Student: The target is a bacterial glutamyl-tRNA amidotransferase, with this sequence: MNLKEQLQKDLVTAMKAHDEVKTNVVRLLRGSIKKQEIDTRHELSPDEMIGVLTNAAKQRRDSIEAYAKGNRADLVAQETAELEIIQSYLPKEMTREEIEKVVIETITETGAQGLKDLGKVMSVAMSKVKGRADGKEVQSLVRSKLS

The starting minibinder is: DEDEDEDEEDPPYLAPHRVTDEQHEEAIRRARRLVREAGVSPGESRRLLRALSKVPRWAFQRAEAMFIDAIDDLAQ

Computed backbone of the complex, before any changes:
Amino acid sequence: MNLKEQLQKDLVTAMKAHDEVKTNVVRLLRGSIKKQEIDTRHELSPDEMIGVLTNAAKQRRDSIEAYAKGNRADLVAQETAELEIIQSYLPKEMTREEIEKVVIETITETGAQGLKDLGKVMSVAMSKVKGRADGKEVQSLVRSKLS
Amino acid sequence: DEDEDEDEEDPPYLAPHRVTDEQHEEAIRRARRLVREAGVSPGESRRLLRALSKVPRWAFQRAEAMFIDAIDDLAQ
Repeated sequence: MNLKEQLQKDLVTAMKAHDEVKTNVVRLLRGSIKKQEIDTRHELSPDEMIGVLTNAAKQRRDSIEAYAKGNRADLVAQETAELEIIQSYLPKEMTREEIEKVVIETITETGAQGLKDLGKVMSVAMSKVKGRADGKEVQSLVRSKLS
Repeated sequence: DEDEDEDEEDPPYLAPHRVTDEQHEEAIRRARRLVREAGVSPGESRRLLRALSKVPRWAFQRAEAMFIDAIDDLAQ
């Protein structure tokens, strides 16, 4: 079942269960996919849809950070619940060991030798881990390997 | 003493995904086209578009996505 079909099925299920949080998250994801299809003027591929969901997850992480700085634990809890739902549609997150392997491979492929090459390594590494790893964790590993 | 002026800077913890004025204008144009293509009546179109346009910039990204999903359902 493709992602659009899964989201439609889950919308119906969540509405019947009166699960307002999941209903709203699923509607948000469907609307975000449709918005991107309008902007790009084509139906999204599975990888493009994963990109949309990855961005939605990133927006939740950004909001969690901002709300924590404002001492709003109630909003942090709300965004965390939404993040968990979005992550359930994304590929399983990579372990630190898996991320490290990709980083080492990327450094080798790009010929990177120092921190001046950070941007080049990050560009390639992030394309390989798309949706499965936190960019801050990837960057931390890249910086560690290039020092 | 904050007014409801759409141009005011949002509080820092509410601003991580604030849309620009240009993004907002483009989104309203997109929304207007979408409701027209879905066959929404002129009166209902004005009501829906007015409600969307009044959403604060810091909340707008979510509101736009929800709006698009709702209109897309009507076109089914």

Tutor: All structures and binding effects here come from computer prediction, not laboratory measurement.

Student: Is the V35L variant a poorer binder than the starting design?

Tutor: No, it is predicted to be equivalent. Position 35 lies in the binder's second helix, and neither valine nor leucine makes steady contact with the target, so the extra carbon has little to act on. The starting design stays.

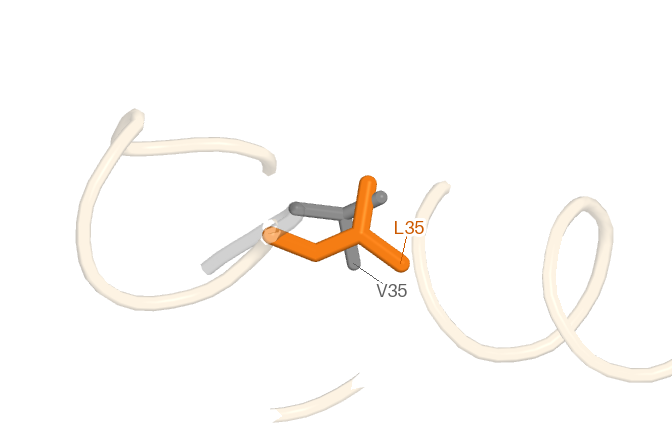
V35L, with the old side chain in gray and the new one in orange; target residues, blue in these close-ups, are too distant to appear here. Dashes in these pictures mark polar contacts in a single prediction; some don't hold up in repeat predictions, and the text doesn't count them.

Student: Which direction does binding move with A65L?

Tutor: Upward, in the prediction. In the binder's fourth helix, A65 rests against the target's L28 and G31. Leucine keeps L28 and reaches S32 and K35, while the binder's E64 gains a salt bridge to that same lysine. The larger side chain probably fills space that alanine leaves empty. This becomes the best design so far.

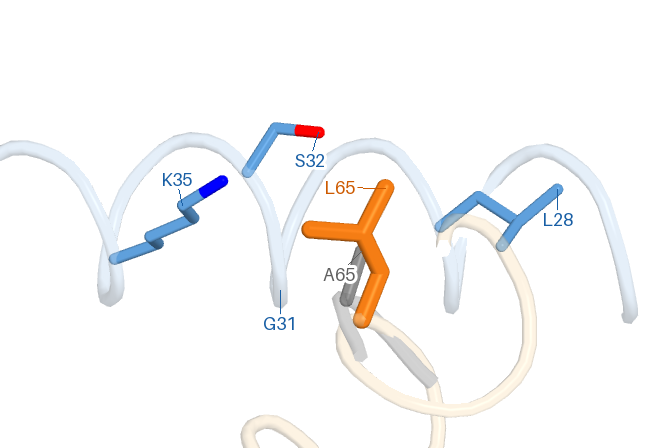
A65L with the target's L28, G31, S32 and K35.

Student: Is the A70I variant worth pursuing for binding?

Tutor: Not for binding, which is predicted to be unchanged. The binder's A70, also in the fourth helix, has no steady partner, and isoleucine only grazes the target's R27. It probably buries too little surface to matter, and alanine stays.

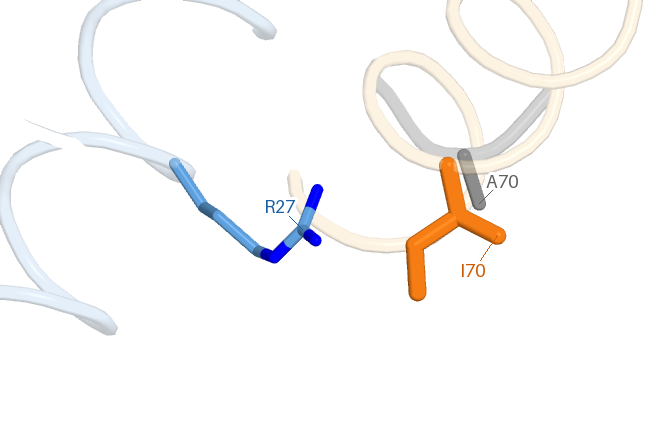
A70I beside the target's R27.

Student: Is L65I favourable or unfavourable for binding?

Tutor: Neither; it looks neutral in the model. Isoleucine keeps the target's L28 and S32 and trades K35 for G31. The binder's E64 loses its salt bridge, while its H17 gains a hydrogen bond to the backbone of the target's Q59. The site seems to accept either shape, and leucine is retained.

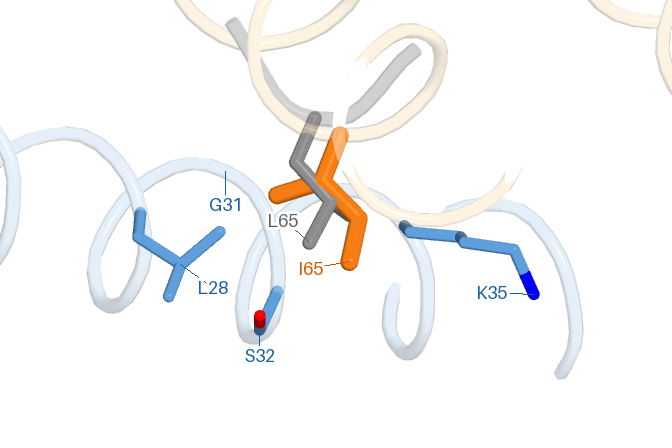
L65I among the target's L28, G31, S32 and K35.

Student: Does P16F weaken or strengthen the association with the target?

Tutor: It is predicted to do neither. In the binder's first helix, P16 touches the target's A66. Phenylalanine adds the target's D62, and the neighbouring H17 now meets the target's Y67. A charged aspartate is an indifferent partner for a nonpolar ring, which may be why more contact brings no gain. Proline stays.

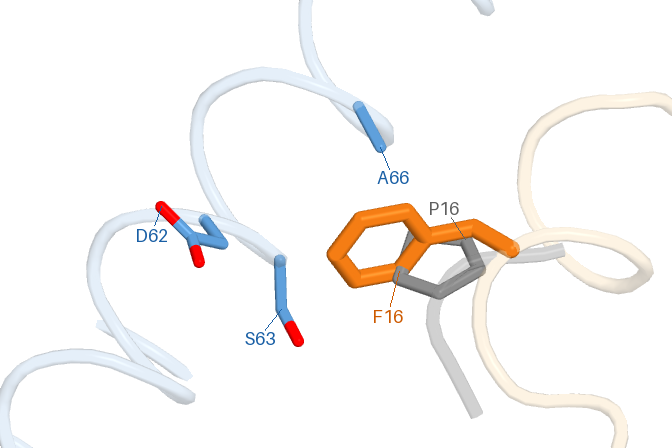
P16F with the target's D62, S63 and A66.

Student: Is M66Y a poorer binder than the best design so far?

Tutor: No, the two are expected to bind about equally. The binder's M66, in the fourth helix, lies against the target's R27 and L28. Tyrosine keeps both and adds N24, and the binder's H17 again picks up the target's Y67. There seems to be room for a ring but no reward for it, so methionine remains.

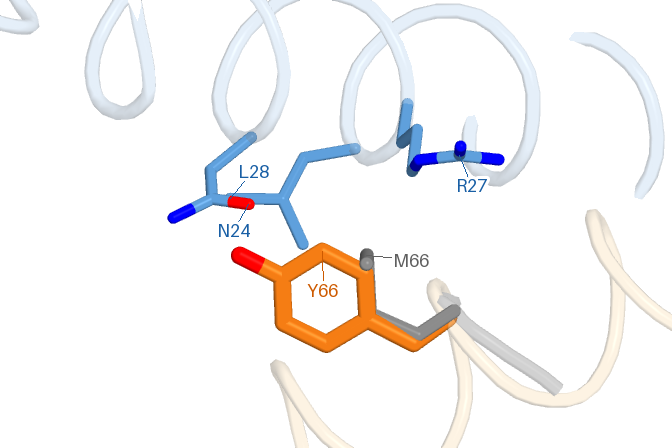
M66Y against the target's N24, R27 and L28.

Student: Which way does binding move with R62V?

Tutor: Sharply downward, by prediction. The binder's R62, in the fourth helix, leans on the target's L28 and forms salt bridges with E79 and E82, despite the target's positive R60 nearby. Valine is short and uncharged, loses the bridges and hardly reaches L28. Those acids probably anchor this part of the helix, and the edit is dropped.

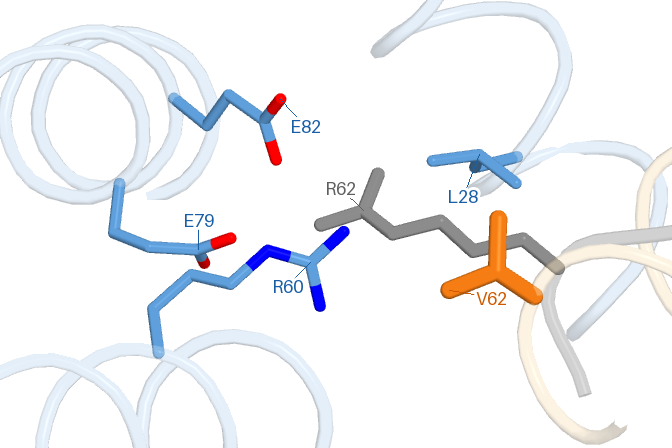
R62V with the target's L28, R60, E79 and E82.

Student: Is R62Q worth pursuing?

Tutor: No, it is predicted to bind far worse. The model cannot place this variant reliably on the target, so there are no new contacts to read. Glutamine can form hydrogen bonds, but it lacks arginine's reach and charge, which the target's E79 and E82 appear to need. Arginine stays.

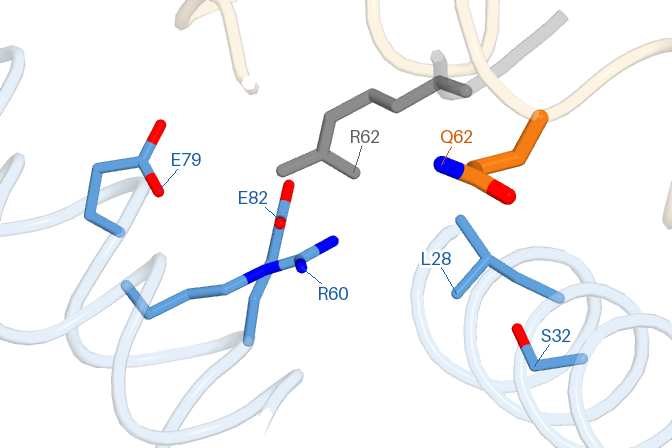
R62Q near the target's L28, S32, R60, E79 and E82.

Student: Is D69K favourable or unfavourable?

Tutor: Strongly unfavourable in the prediction. The binder's D69, in the fourth helix, sits against the target's R27 and R30 and makes salt bridges with both. With lysine, no dependable bound arrangement emerges. A long, positive side chain beside those arginines would probably be repelled, and the edit is discarded.

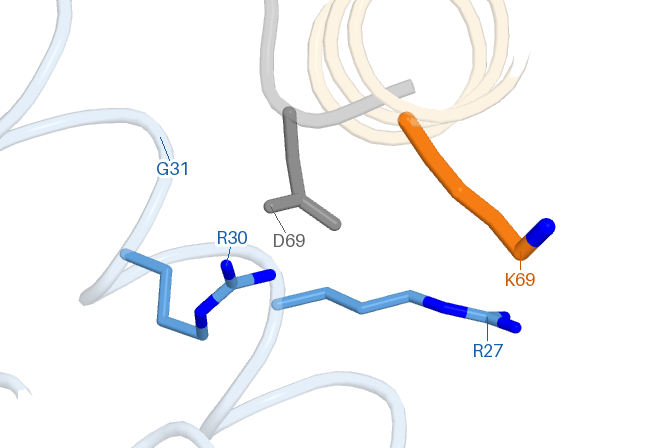
D69K with the target's R27, R30 and G31.

Student: Does D69P weaken or strengthen the association?

Tutor: It weakens the predicted association greatly, and how this variant would sit on the target is uncertain. Proline gives up aspartate's salt bridges, but it also lacks the backbone NH that a helix needs for hydrogen bonding. It may therefore distort the fourth helix, so this result cannot tell us how much the charge itself matters. Aspartate stays.

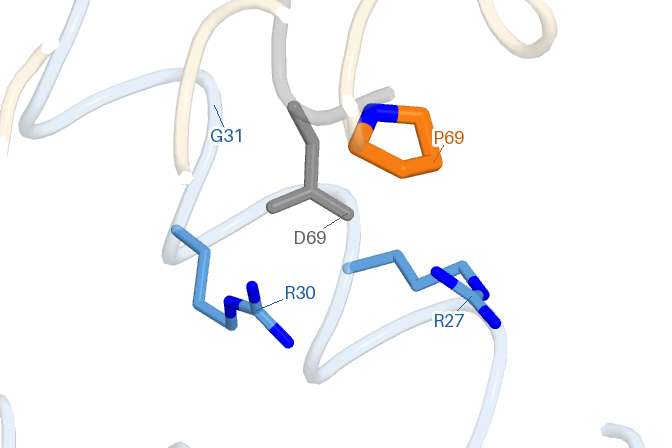
D69P laid onto the earlier design's pose, with the target's R27, R30 and G31.

Student: Is R62L a poorer binder than the best design so far?

Tutor: Yes, far poorer as modelled, again without a trustworthy placement. Leucine might suit the target's L28, but it cannot pair with E79 or E82. Valine, glutamine and leucine differ in size and polarity, yet all remove the positive charge, which points to those salt bridges as the likely common loss. R62 is kept.

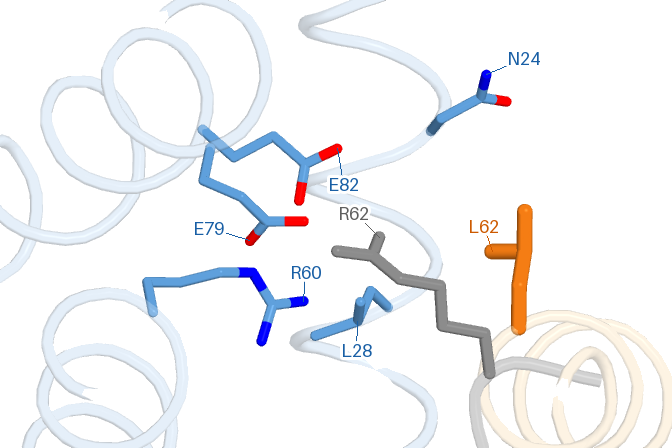
R62L with the target's N24, L28, R60, E79 and E82.

Student: In which direction does R33K move binding?

Tutor: Nowhere; the prediction stays flat. From the binder's second helix, R33 just brushes the target's I38, and lysine has no lasting contact. The charge is preserved and the lost touch is marginal, so little seems to be at stake. The edit is not carried forward.

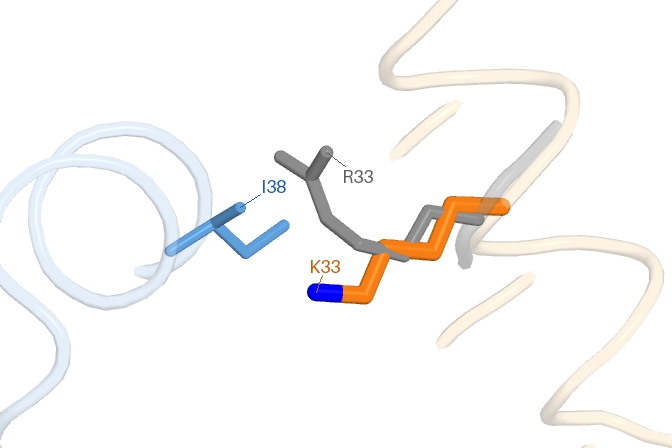
R33K near the target's I38.

Student: Is I68R worth pursuing for binding?

Tutor: No, it is expected to bind much worse. The binder's I68, in the fourth helix, nestles against the target's K34 and K35, whose long carbon stems can offer a nonpolar surface. The arginine variant has no convincing bound structure. It plausibly spoils that packing and brings positive charge up to the lysines' positive tips. Isoleucine stays.

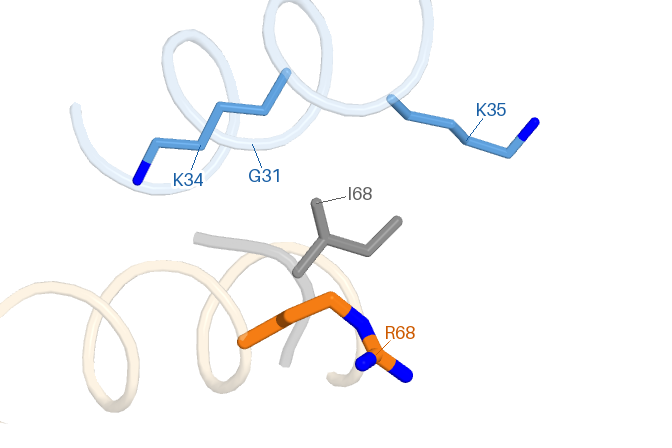
I68R with the target's G31, K34 and K35.

Student: Is D72E favourable or unfavourable?

Tutor: Neither, according to the model. The binder's D72, further along the same helix, touches the target's K34 and forms a salt bridge with it, and glutamate does likewise. Elsewhere, the binder's E26 comes near the target's similarly charged D39. The flexible lysine can apparently meet an acid of either length, and aspartate is retained.

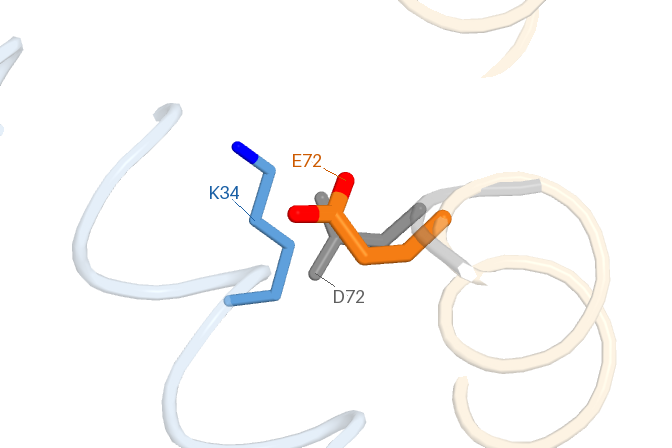
D72E beside the target's K34.

Student: Does R30Q weaken or strengthen the association?

Tutor: It strengthens it, in the prediction. The binder's R30, in the second helix, makes a salt bridge with the target's D39 and touches I38, but also presses its positive charge close to the target's K35. Glutamine keeps I38 and hydrogen bonds to both K35 and D39. Its neutral amide can donate and accept, so it probably suits these opposite charges better than arginine does. With A65L/R30Q, this is now the best design so far.

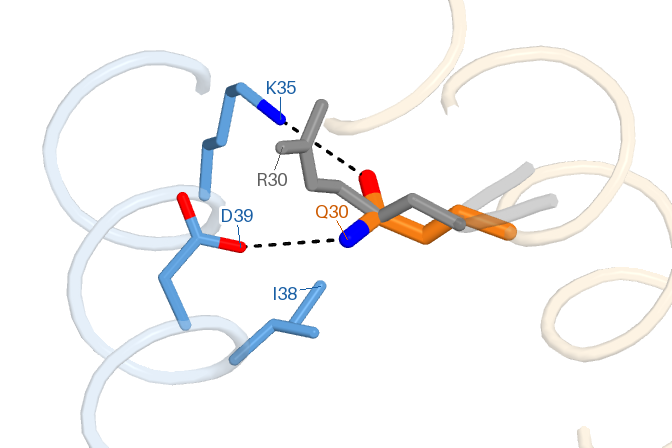
R30Q with the target's K35, I38 and D39.

Student: Is H17L a poorer binder than that design?

Tutor: No, it is predicted to be a better one. In the binder's first helix, H17 touches the target's Q59 and hydrogen bonds to S63. Leucine gives up that bond and settles across the target's D62, S63, A66 and Y67. The binder's Y13 also gains the target's K69, and its L65 gains G31, though its Q30 leaves I38. Nonpolar packing on the alanine and tyrosine likely outweighs the lost bond. H17L joins the best design so far.

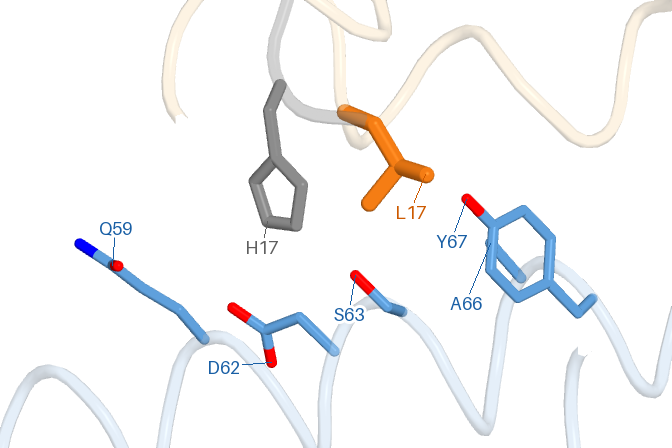
H17L with the target's Q59, D62, S63, A66 and Y67.

Student: Which direction does binding move with L14V?

Tutor: Downward, as computed. The binder's L14, in the first helix, lies against the target's Y67, whereas the shorter valine makes no steady contact. The binder's Y13 also loses the target's K69, G70 and R72, although its L17 gains Q59. Leucine's reach seems to help seat this whole stretch of helix, so it stays.

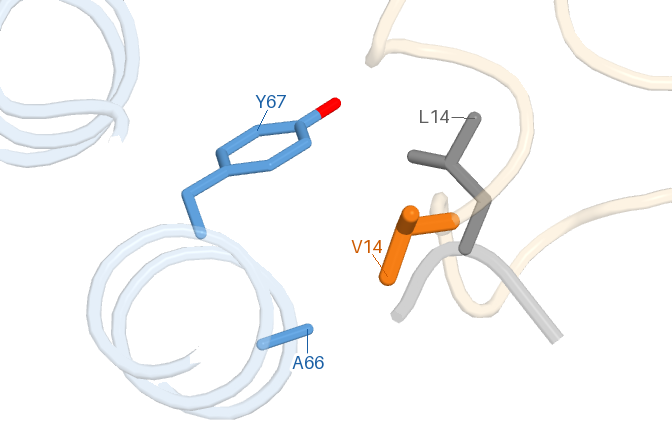
L14V near the target's A66 and Y67.

Student: Is D69S worth pursuing?

Tutor: Not for binding; the prediction is about the same. Serine replaces the salt bridges to the target's R27 and R30 with a hydrogen bond to the backbone of R27. The binder's D73 also loses its bridge to R27 and its L65 leaves the target's G31, while its Q30 regains I38. So a negative charge at position 69 appears dispensable, and lysine and proline probably suffer from what they introduce, namely repulsion and helix strain. Aspartate is kept.

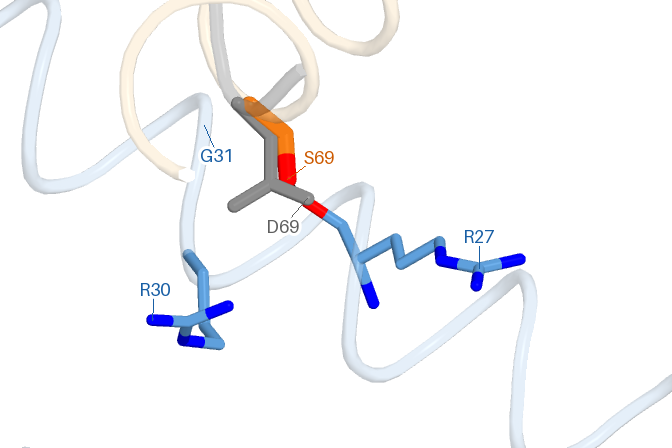
D69S with the target's R27, R30 and G31.

Student: Is L65H favourable or unfavourable?

Tutor: Neither; it looks neutral in the prediction. Histidine covers the same target residues as leucine, L28, G31, S32 and K35, and adds a hydrogen bond to S32, while the binder's Q30 regains I38. The bond may only repay the cost of burying a polar ring. With isoleucine also matching leucine, filling this space seems to matter more than the exact chemistry. Leucine stays.

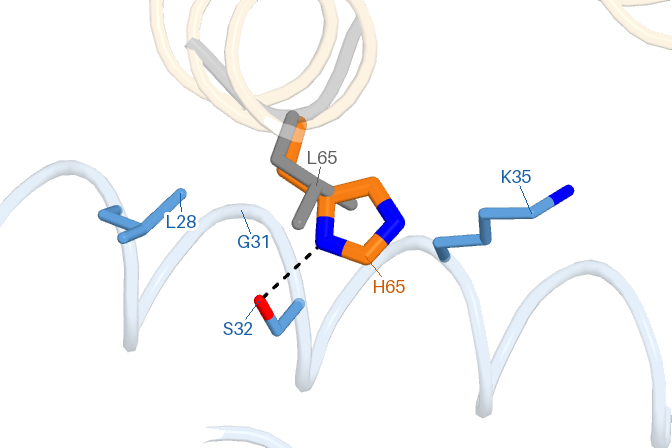
L65H among the target's L28, G31, S32 and K35.

Student: Which design is best overall?

Tutor: The one carrying H17L/R30Q/A65L. It is predicted to bind far better than the starting design, and its interface is modelled with confidence. Its sequence is: DEDEDEDEEDPPYLAPLRVTDEQHEEAIRQARRLVREAGVSPGESRRLLRALSKVPRWAFQRAELMFIDAIDDLAQ

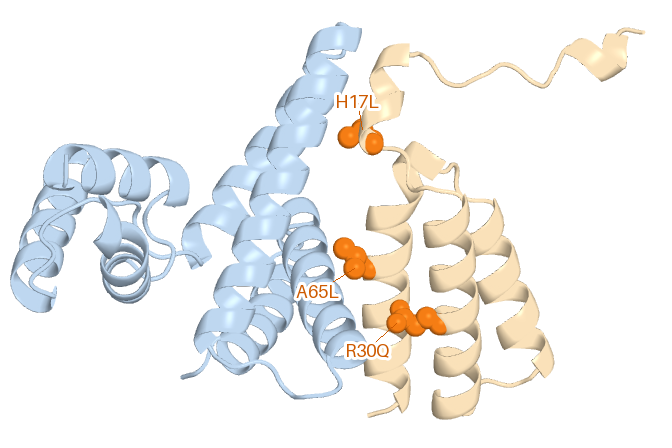
The final complex, with the target in pale blue, the binder in pale orange and the side chains that differ from the start as orange spheres.

Student: What does this target want from a binder?

Tutor: The predictions favour a fourth helix that matches the target's charges and fills the space between them. Keep arginine at binder position 62, facing the target's E79 and E82, and nonpolar isoleucine at 68, against its K34 and K35. Position 65 wants more bulk than alanine, with leucine, isoleucine and histidine all serving. Position 69 accepts aspartate or serine beside the target's R27 and R30, and either acid works at 72.

On the binder's other helices, the predictions favour neutral glutamine at 30, linking the target's K35 and D39, and leucines at 14 and 17 against its Y67, with the binder's Y13 packed alongside.

They argue against removing the charge at binder position 62, placing positive side chains at 68 or 69, putting proline at 69 and shortening L14. The edits tried at 16, 33, 35, 66 and 70 bring no predicted gain, even where they add contact.